# Side-chain variants of a nanobody against protein ren

Target, the bacterial protein ren: MTGKEAIIHYLGTHNSFCAPDVAALTGATVTSINQAAAKMARAGLLVIEGKVWRTVYYRFATREEREGKMSTNLIMGAASQTGRT

Starting nanobody, numbered sequentially along the chain: ELQLVESGGGLVQAGGSLTVSCAASGFTSDYYLMHWSRQAPGKERELVATILDSGSTFYADTVKGRFTISRDNAKNTLYLQMNSLKPEDTAMYYCARKDYYDGGKFYWGQGTQVTVSG

Predicted structure:
């Protein structure tokens, strides 16, 4: 089972994950889960929900979060324009 | 209107086979997962099988080799083929969809009962 498959499987029944919890449920390695989480976050599919001690929690990005992340440069330009009112 | 409608549940003898279906309507996102989950009385809902938008599949260890999840994109229909059924497979089977470009918003069907006697 790949780290990406483990994450998506886990999030099919949970709202957020940390790598140890996904590993415990699925048997995938924490290393593969961390690598997949980083790739998915860079692609805009995940956001960091929070950090409890040394553990990072992720969830799926909302449509607004994903659209905002993809258009961050456009939003900065648009904010300059819309700030005129 | 966004809908998931399960069908095909019923009573089947141990060792038998059954296919359940889930018709999906109104969904427009290409970025989703779908799954079958099941819940027996007095137990927590458990994940049975998952299919990603890419076609990749995942199975719980308890059903691996016996159950097959599949999807007909032209009909917007999800299937679960269940073979070698056991009494412990008795549960309400739920179709679910999670649009993962939309914060993991869940959509659930009403469920279809599968009862394995035996």
């Amino acid at each position: 089972m790949t780290g990406k498959e483990a994450i998506i499987h886990y999030l099919g029944t949970h709202n957020s994950f940390c790598a140890p919890d996904v590993a415990a449920l699925t048997g995938a390695t924490v290393t593969s889960i961390n690598q997949a989480a980083a790739k998915m976050a860079r692609a805009g599919l995940l956001v960091i929900e929070g950090k409890v001690w040394r553990t990072v929690y992720y969830r799926f990005a909302t449509r607004e979060e994903r659209e905002g992340k993809m258009s961050t440069n456009l939003i900065m330009g648009a904010a300059s324009q819309t700030g005129r009112t | 209107e966004l809908q998931l409608v399960e069908s095909g549940g019923g009573l089947v003898q141990a060792g038998g086979s059954l296919t359940v279906s889930c018709a999906a309507s109104g969904f427009t996102s290409d970025y989703y997962l779908m799954h079958w989950s099941r819940q027996a009385p007095g137990k927590e809902r458990e994940l049975v099988a998952t299919i990603l938008d890419s076609g990749s599949t995942f199975y719980a260890d308890t059903v691996k080799g016996r159950f097959t999840i599949s999807r007909d994109n032209a009909k917007n229909t999800l299937y679960l083929q269940m073979n070698s059924l056991k009494p412990e497979d008795t549960a309400m089977y739920y179709c679910a969809r999670k649009d993962y470009y939309d914060g993991g918003k869940f959509y659930w069907g009403q469920g279809t009962q599968v009862t394995v006697s035996g």

All structures and binding changes here are computed predictions, not measurements.

## D102E

The sequence containing D102E is predicted to bind the target more loosely than the starting design. Asp102, in the binder's CDR3 loop, rests against target Arg63, whereas the glutamate mutant cannot be placed reliably on the target. The charge is unchanged, so the extra methylene group may be the difficulty. The starting design remains the running best.

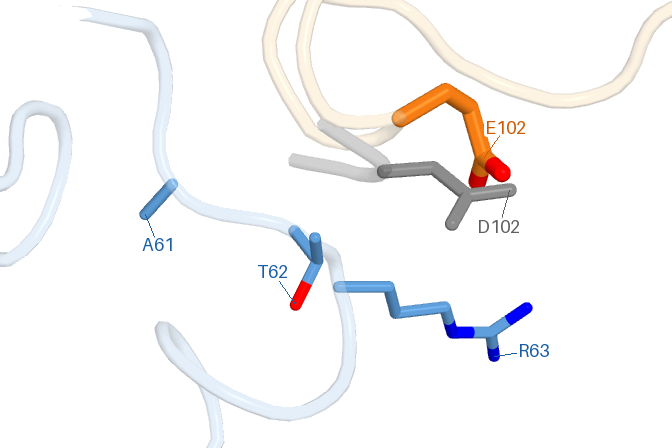
D102E near target Ala61, Thr62 and Arg63, with the old side chain gray, the new one orange and target residues blue. Dashes in these pictures mark polar contacts in a single prediction; the discussion ignores those that don't recur across predictions.

## L33Y

Bearing the L33Y mutation, the binder is expected to bind less strongly. Leu33 in CDR1 lies against Ile8 and Gly12 of a target helix, and tyrosine leaves the binding geometry uncertain. Glycine lets a neighbor approach the helix closely, perhaps too closely to accommodate a ring. Leucine stays.

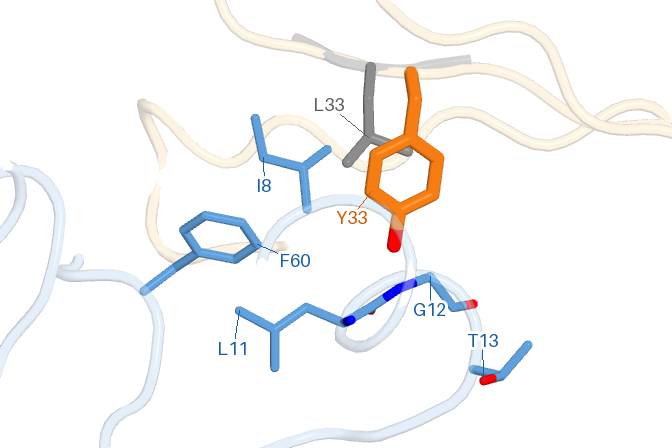
L33Y beside target Ile8, Leu11, Gly12, Thr13 and Phe60.

## L33F

With L33F, the binder underperforms the running best in the model. Leucine's fit against target Ile8 and Gly12 again gives way to an uncertain complex, and the mutation is dropped. Phenylalanine lacks tyrosine's hydroxyl, so their shared aromatic bulk is the likelier problem.

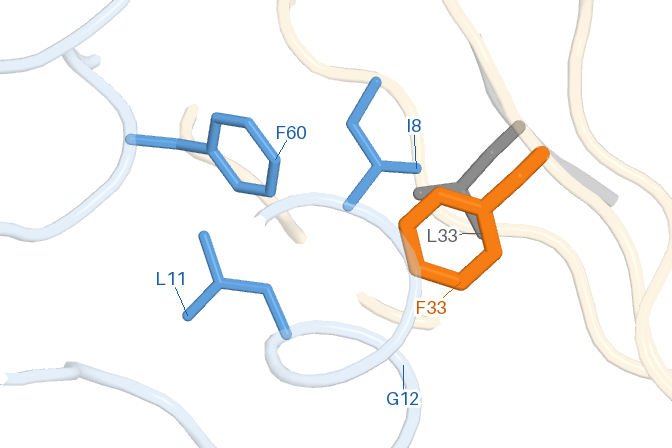
L33F beside target Ile8, Leu11, Gly12 and Phe60.

## K98L

Predicted binding with K98L improves greatly. Lys98 in CDR3 hydrogen-bonds to the backbone of target Leu11 and leans on target Phe60, a strand residue. Leucine gives up the bond and keeps the Phe60 contact. Burying a charge means stripping away its water, so a nonpolar side chain probably suits this hydrophobic patch better, even at the price of a hydrogen bond. This mutant becomes the running best.

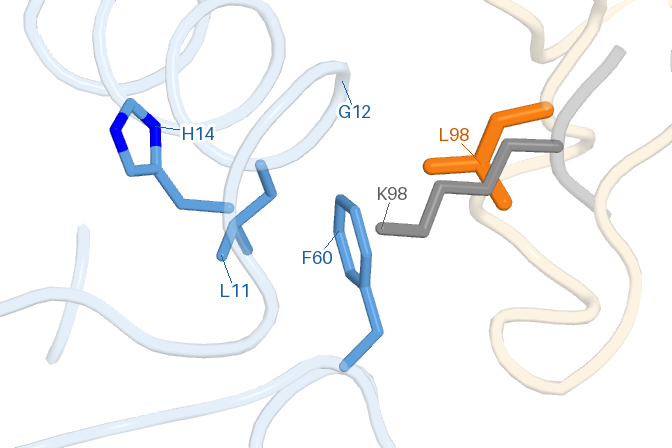
K98L among target Leu11, Gly12, His14 and Phe60.

## T50Q/F106Y

As a result of T50Q/F106Y, predicted affinity is gained. In CDR2, Gln50 touches and hydrogen-bonds to target His9, as Thr50 does before it. In CDR3, Phe106 only grazes target Gly12, while Tyr106 bonds to its backbone, and binder His35 loses its own bond to that backbone.

The added hydroxyl or glutamine's longer reach could be helping, but a paired change cannot tell us which. Both mutations join the running best.

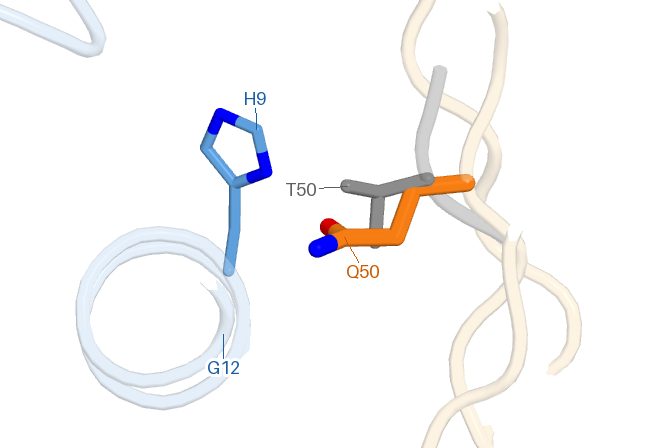
T50Q with target His9 and Gly12.

## L52I

The sequence containing L52I binds more tightly in the model. Leu52 in CDR2 contacts target Glu5 and Ile8, and isoleucine adds His9 on the same helix. Nearby, binder Ser56 trades a hydrogen bond to target Glu5 for side-chain and backbone bonds to His9, and binder Phe58 moves from target Met1 to Leu25.

Leucine and isoleucine differ only in where they branch, which suggests that shape settles the loop more snugly against the helix. L52I is carried forward.

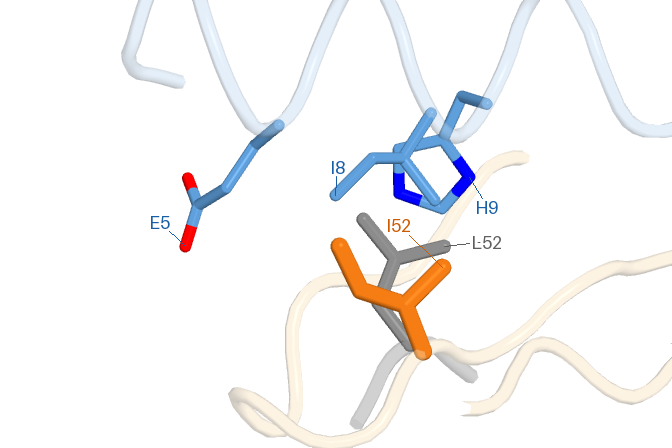
L52I against target Glu5, Ile8 and His9.

## Y100I

Bearing Y100I, the binder is predicted to bind less strongly. Tyr100 in CDR3 spans target Ile8, Leu45 and Phe60, while isoleucine reaches only Ile8 and Phe60. Being hydrophobic is apparently not enough, since covering this patch seems to take the breadth of a ring. Tyrosine is retained.

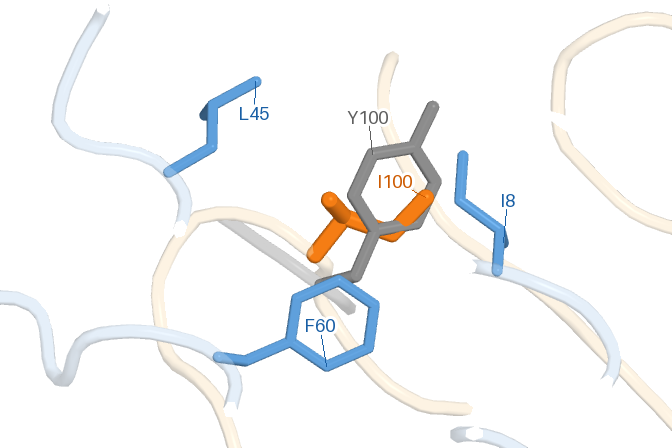
Y100I with target Ile8, Leu45 and Phe60.

## I52Y

The I52Y mutant falls far short of the running best in the prediction. Binder Ile52 fits against target Glu5, Ile8 and His9, but with tyrosine no dependable arrangement emerges. A large ring plausibly crowds this helix face, so isoleucine stays.

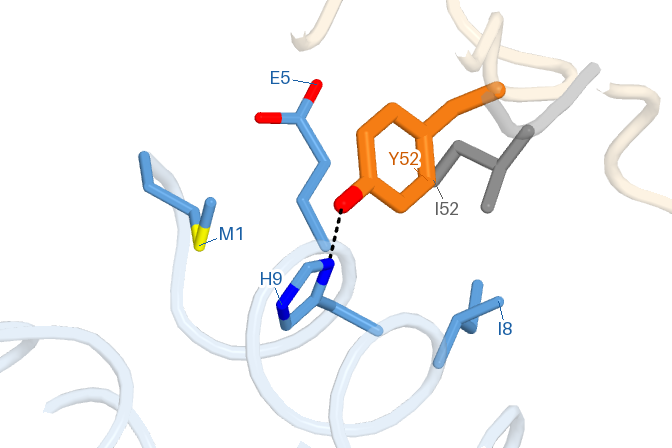
I52Y near target Met1, Glu5, Ile8 and His9.

## Q50L

Computed binding with Q50L worsens sharply. In the running best, binder Gln50 hydrogen-bonds to both the backbone and side chain of target His9. The leucine mutant has no trustworthy placement and is set aside. Leucine is similar in size, so its side chain's inability to form hydrogen bonds is the likely cause.

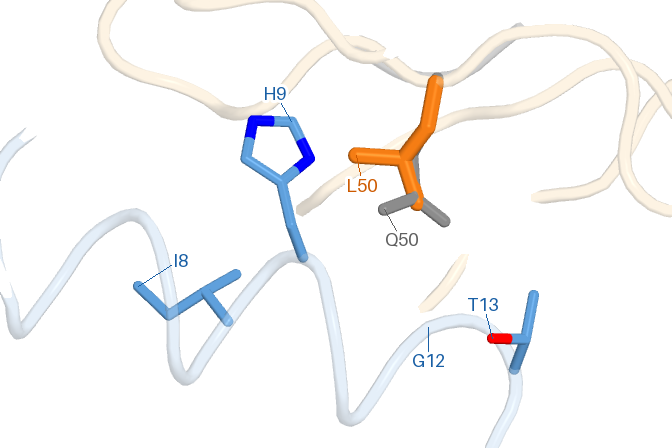
Q50L laid onto the earlier design's pose, with target Ile8, His9, Gly12 and Thr13.

## F58M

As a result of F58M, predicted affinity is neither gained nor lost. Phe58 in CDR2 touches target His9 and Leu25. Methionine keeps His9 and exchanges Leu25 for target Met1 and Thr26. The flexible nonpolar chain seems to find equivalent packing, and the running best keeps phenylalanine.

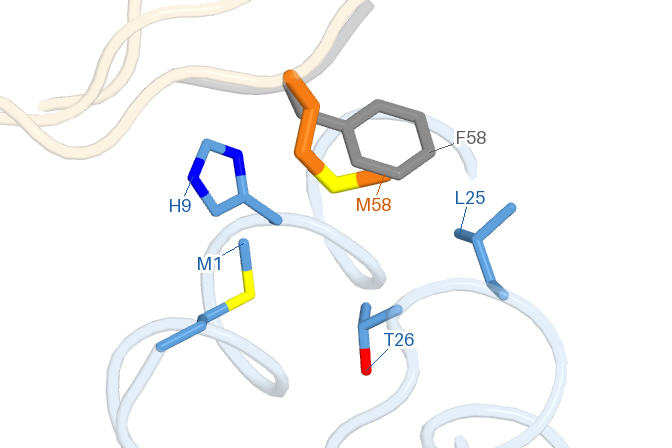
F58M among target Met1, His9, Leu25 and Thr26.

## Q50S

With Q50S, the binder is expected to grip the target about the same. Serine keeps a hydrogen bond to target His9 but loses glutamine's packing and its bond to the His9 backbone. Meanwhile, binder Leu33 gains contact with His9. Set beside Q50L, this suggests that a polar group matters more here than filling space. Gln50 remains.

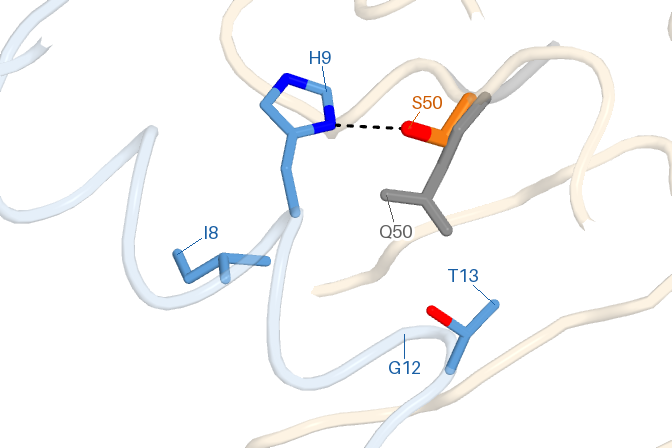
Q50S with target Ile8, His9, Gly12 and Thr13.

## S54Y

The sequence containing S54Y is predicted to bind more loosely. Ser54 in CDR2 hydrogen-bonds to target Glu5. Tyrosine bonds to target Lys4 instead and lies against both Lys4 and Glu5. Added contact with flexible, charged side chains may be poor compensation for the original bond. Serine is kept.

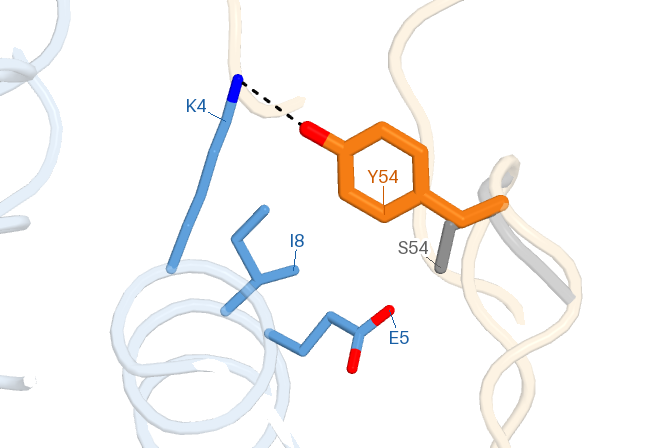
S54Y near target Lys4, Glu5 and Ile8.

## F58Y

The F58Y mutant performs like the running best in the model. Either ring sits against target His9 and Leu25, and the hydroxyl finds no bonding partner on the target. Elsewhere, binder Leu98 loses contact with target Phe60, without evident net cost. The mutation is not adopted.

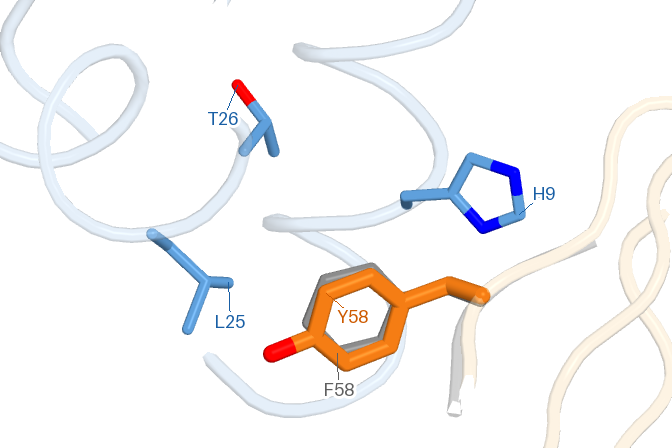
F58Y beside target His9, Leu25 and Thr26.

## Q50H

Predicted binding with Q50H worsens greatly. Histidine preserves glutamine's hydrogen bonds and packing with target His9 and even adds contact with target Gly12, so the local contacts do not explain the drop. Farther off, the backbone of binder Ser56 loses its bond to His9, and binder Tyr100 leaves target Leu45. The rigid ring may keep its own bonds by displacing the rest of the interface. Glutamine stays.

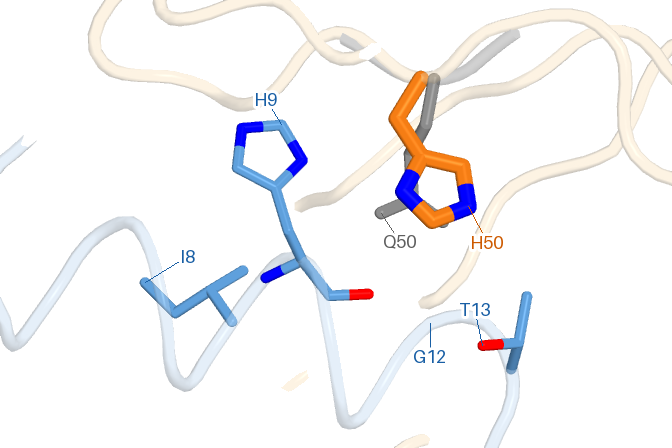
Q50H with target Ile8, His9, Gly12 and Thr13.

## Q50Y/I52Q

As a result of Q50Y/I52Q, much predicted affinity is lost. Binder Tyr50 still touches and bonds to target His9, but no longer bonds to its backbone. Binder Gln52 keeps contact with target Glu5 and Ile8, adds a bond to the Glu5 backbone and loses His9.

Elsewhere, binder Leu33 and Leu47 part from target Gly12 and Thr13, respectively, and the backbone of binder Ser56 releases His9. Binder Tyr31 and Ser54 pick up target Leu45 and Glu5. This looks like a shifted seating on the helix, though neither mutation can be blamed alone. Neither is kept.

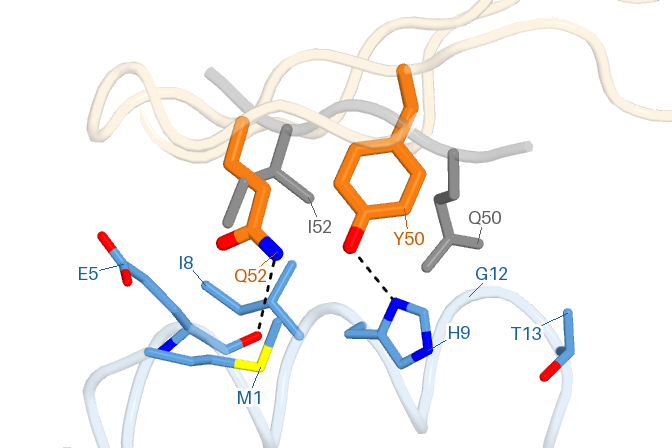
Q50Y/I52Q with target Met1, Glu5, Ile8, His9, Gly12 and Thr13.

## I52T/Y100V

With I52T/Y100V, the binder is predicted to grip the target far worse. Binder Ile52 and Tyr100 both touch target Ile8, and between them also cover Glu5, His9, Leu45 and Phe60. The smaller replacements yield no reliable complex. Lost hydrophobic packing is a reasonable guess, but each mutation's share is unknown. The pair is discarded.

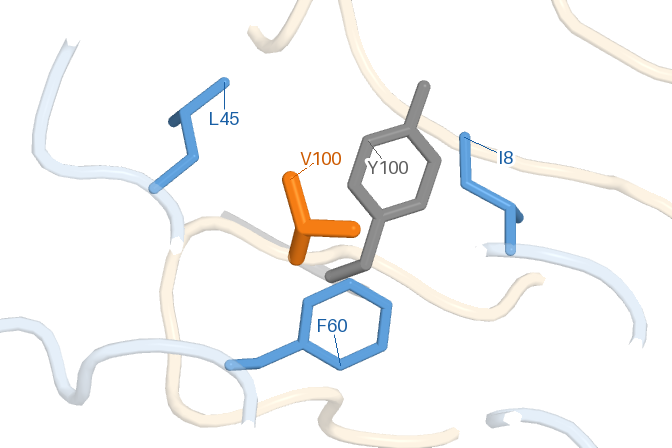
Y100V with target Ile8, Leu45 and Phe60.

## D102P

The sequence containing D102P binds with essentially unchanged tightness in the model. In the running best, binder Asp102 touches target Arg63 and bonds to its backbone. Proline keeps the packing and bonds through its own backbone to target Arg66, while binder Tyr101 and Gly103 lose their backbone bonds to target Arg66 and Ala61. Together with D102E, this hints that compactness matters more than charge. Aspartate remains.

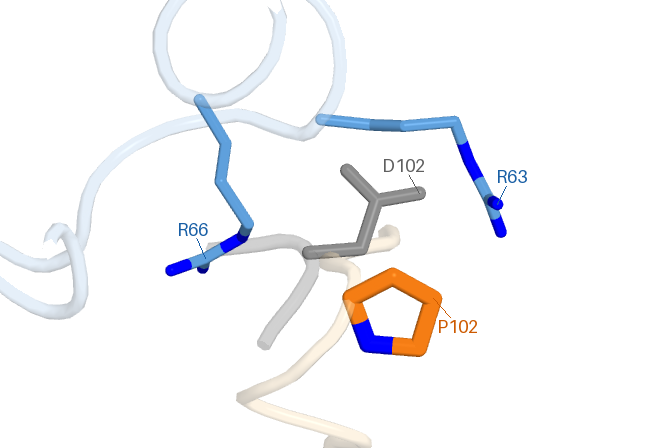
D102P with target Arg63 and Arg66, the old binder laid onto the new pose.

## Y101D

Bearing Y101D, the binder is expected to bind with about the same strength. Tyr101 in CDR3 contacts target Leu45 and Arg66 and bonds to Arg66 through its backbone. Aspartate keeps only the Arg66 packing, while binder Ser54 gains contact with target Glu5. Attraction to the positive arginine might offset the losses, although no salt bridge is seen. The running best is unchanged.

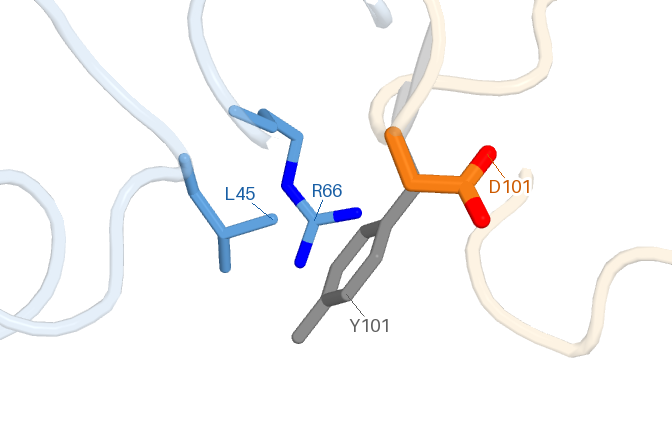
Y101D beside target Leu45 and Arg66.

## S56F/G103T

The S56F/G103T mutant is computed to underperform the running best by a wide margin. In CDR2, Phe56 keeps contact with target Glu5 and adds Met1, but forfeits serine's hydrogen bonds to target His9. In CDR3, Gly103 bonds backbone to backbone with target Ala61, whereas Thr103 makes no lasting contact.

Binder Ile52, Phe58 and Tyr100 also lose target His9, Leu25 and Leu45, respectively, though binder Ser54 gains packing against Glu5. Added bulk in either loop could be responsible, and neither mutation is carried forward.

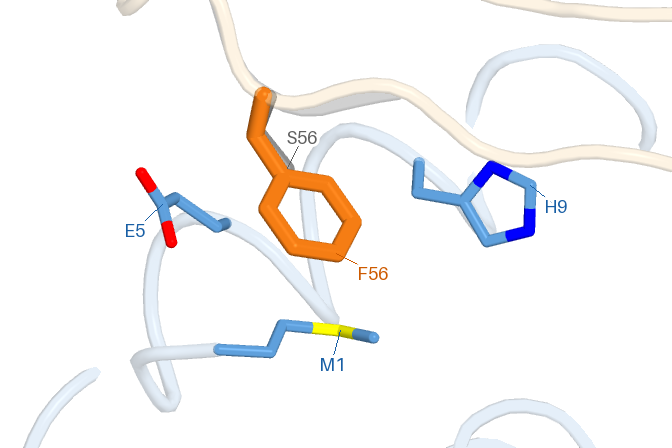
S56F near target Met1, Glu5 and His9.

## T50Q/L52I/K98L/F106Y

The best design of the series carries T50Q/L52I/K98L/F106Y. It is predicted to bind far better than the starting nanobody, with a confidently modelled interface.

Final sequence: ELQLVESGGGLVQAGGSLTVSCAASGFTSDYYLMHWSRQAPGKERELVAQIIDSGSTFYADTVKGRFTISRDNAKNTLYLQMNSLKPEDTAMYYCARLDYYDGGKYYWGQGTQVTVSG

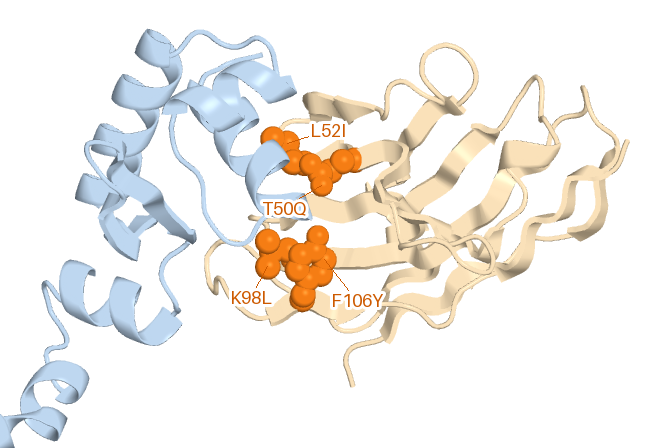
The whole final complex, with the target pale blue, the binder pale orange and side chains that differ from the start as orange spheres.

## What this target wants from a binder

Around target Ile8, Leu45 and Phe60, the predictions favor hydrophobic side chains of a particular shape: leucine over lysine at binder position 98, a broad tyrosine at 100, isoleucine at 52 and leucine at 33.

At target His9, they favor a small or flexible hydrogen-bonding residue at binder position 50, either glutamine or serine. Binder Ser54 suits target Glu5. The favored design also bonds through Ser56, Gly103 and Tyr106 to target His9, Ala61 and Gly12, respectively, although no single mutant isolates their contributions.

There is more latitude at binder position 58, which accepts methionine or tyrosine, at 101, which accepts aspartate, and at 102, which accepts proline.

The predictions disfavor aromatic rings at binder positions 33, 52 and 54, leucine or histidine at 50, a smaller aliphatic residue at 100, glutamate at 102, and enlarging 56 and 103 together.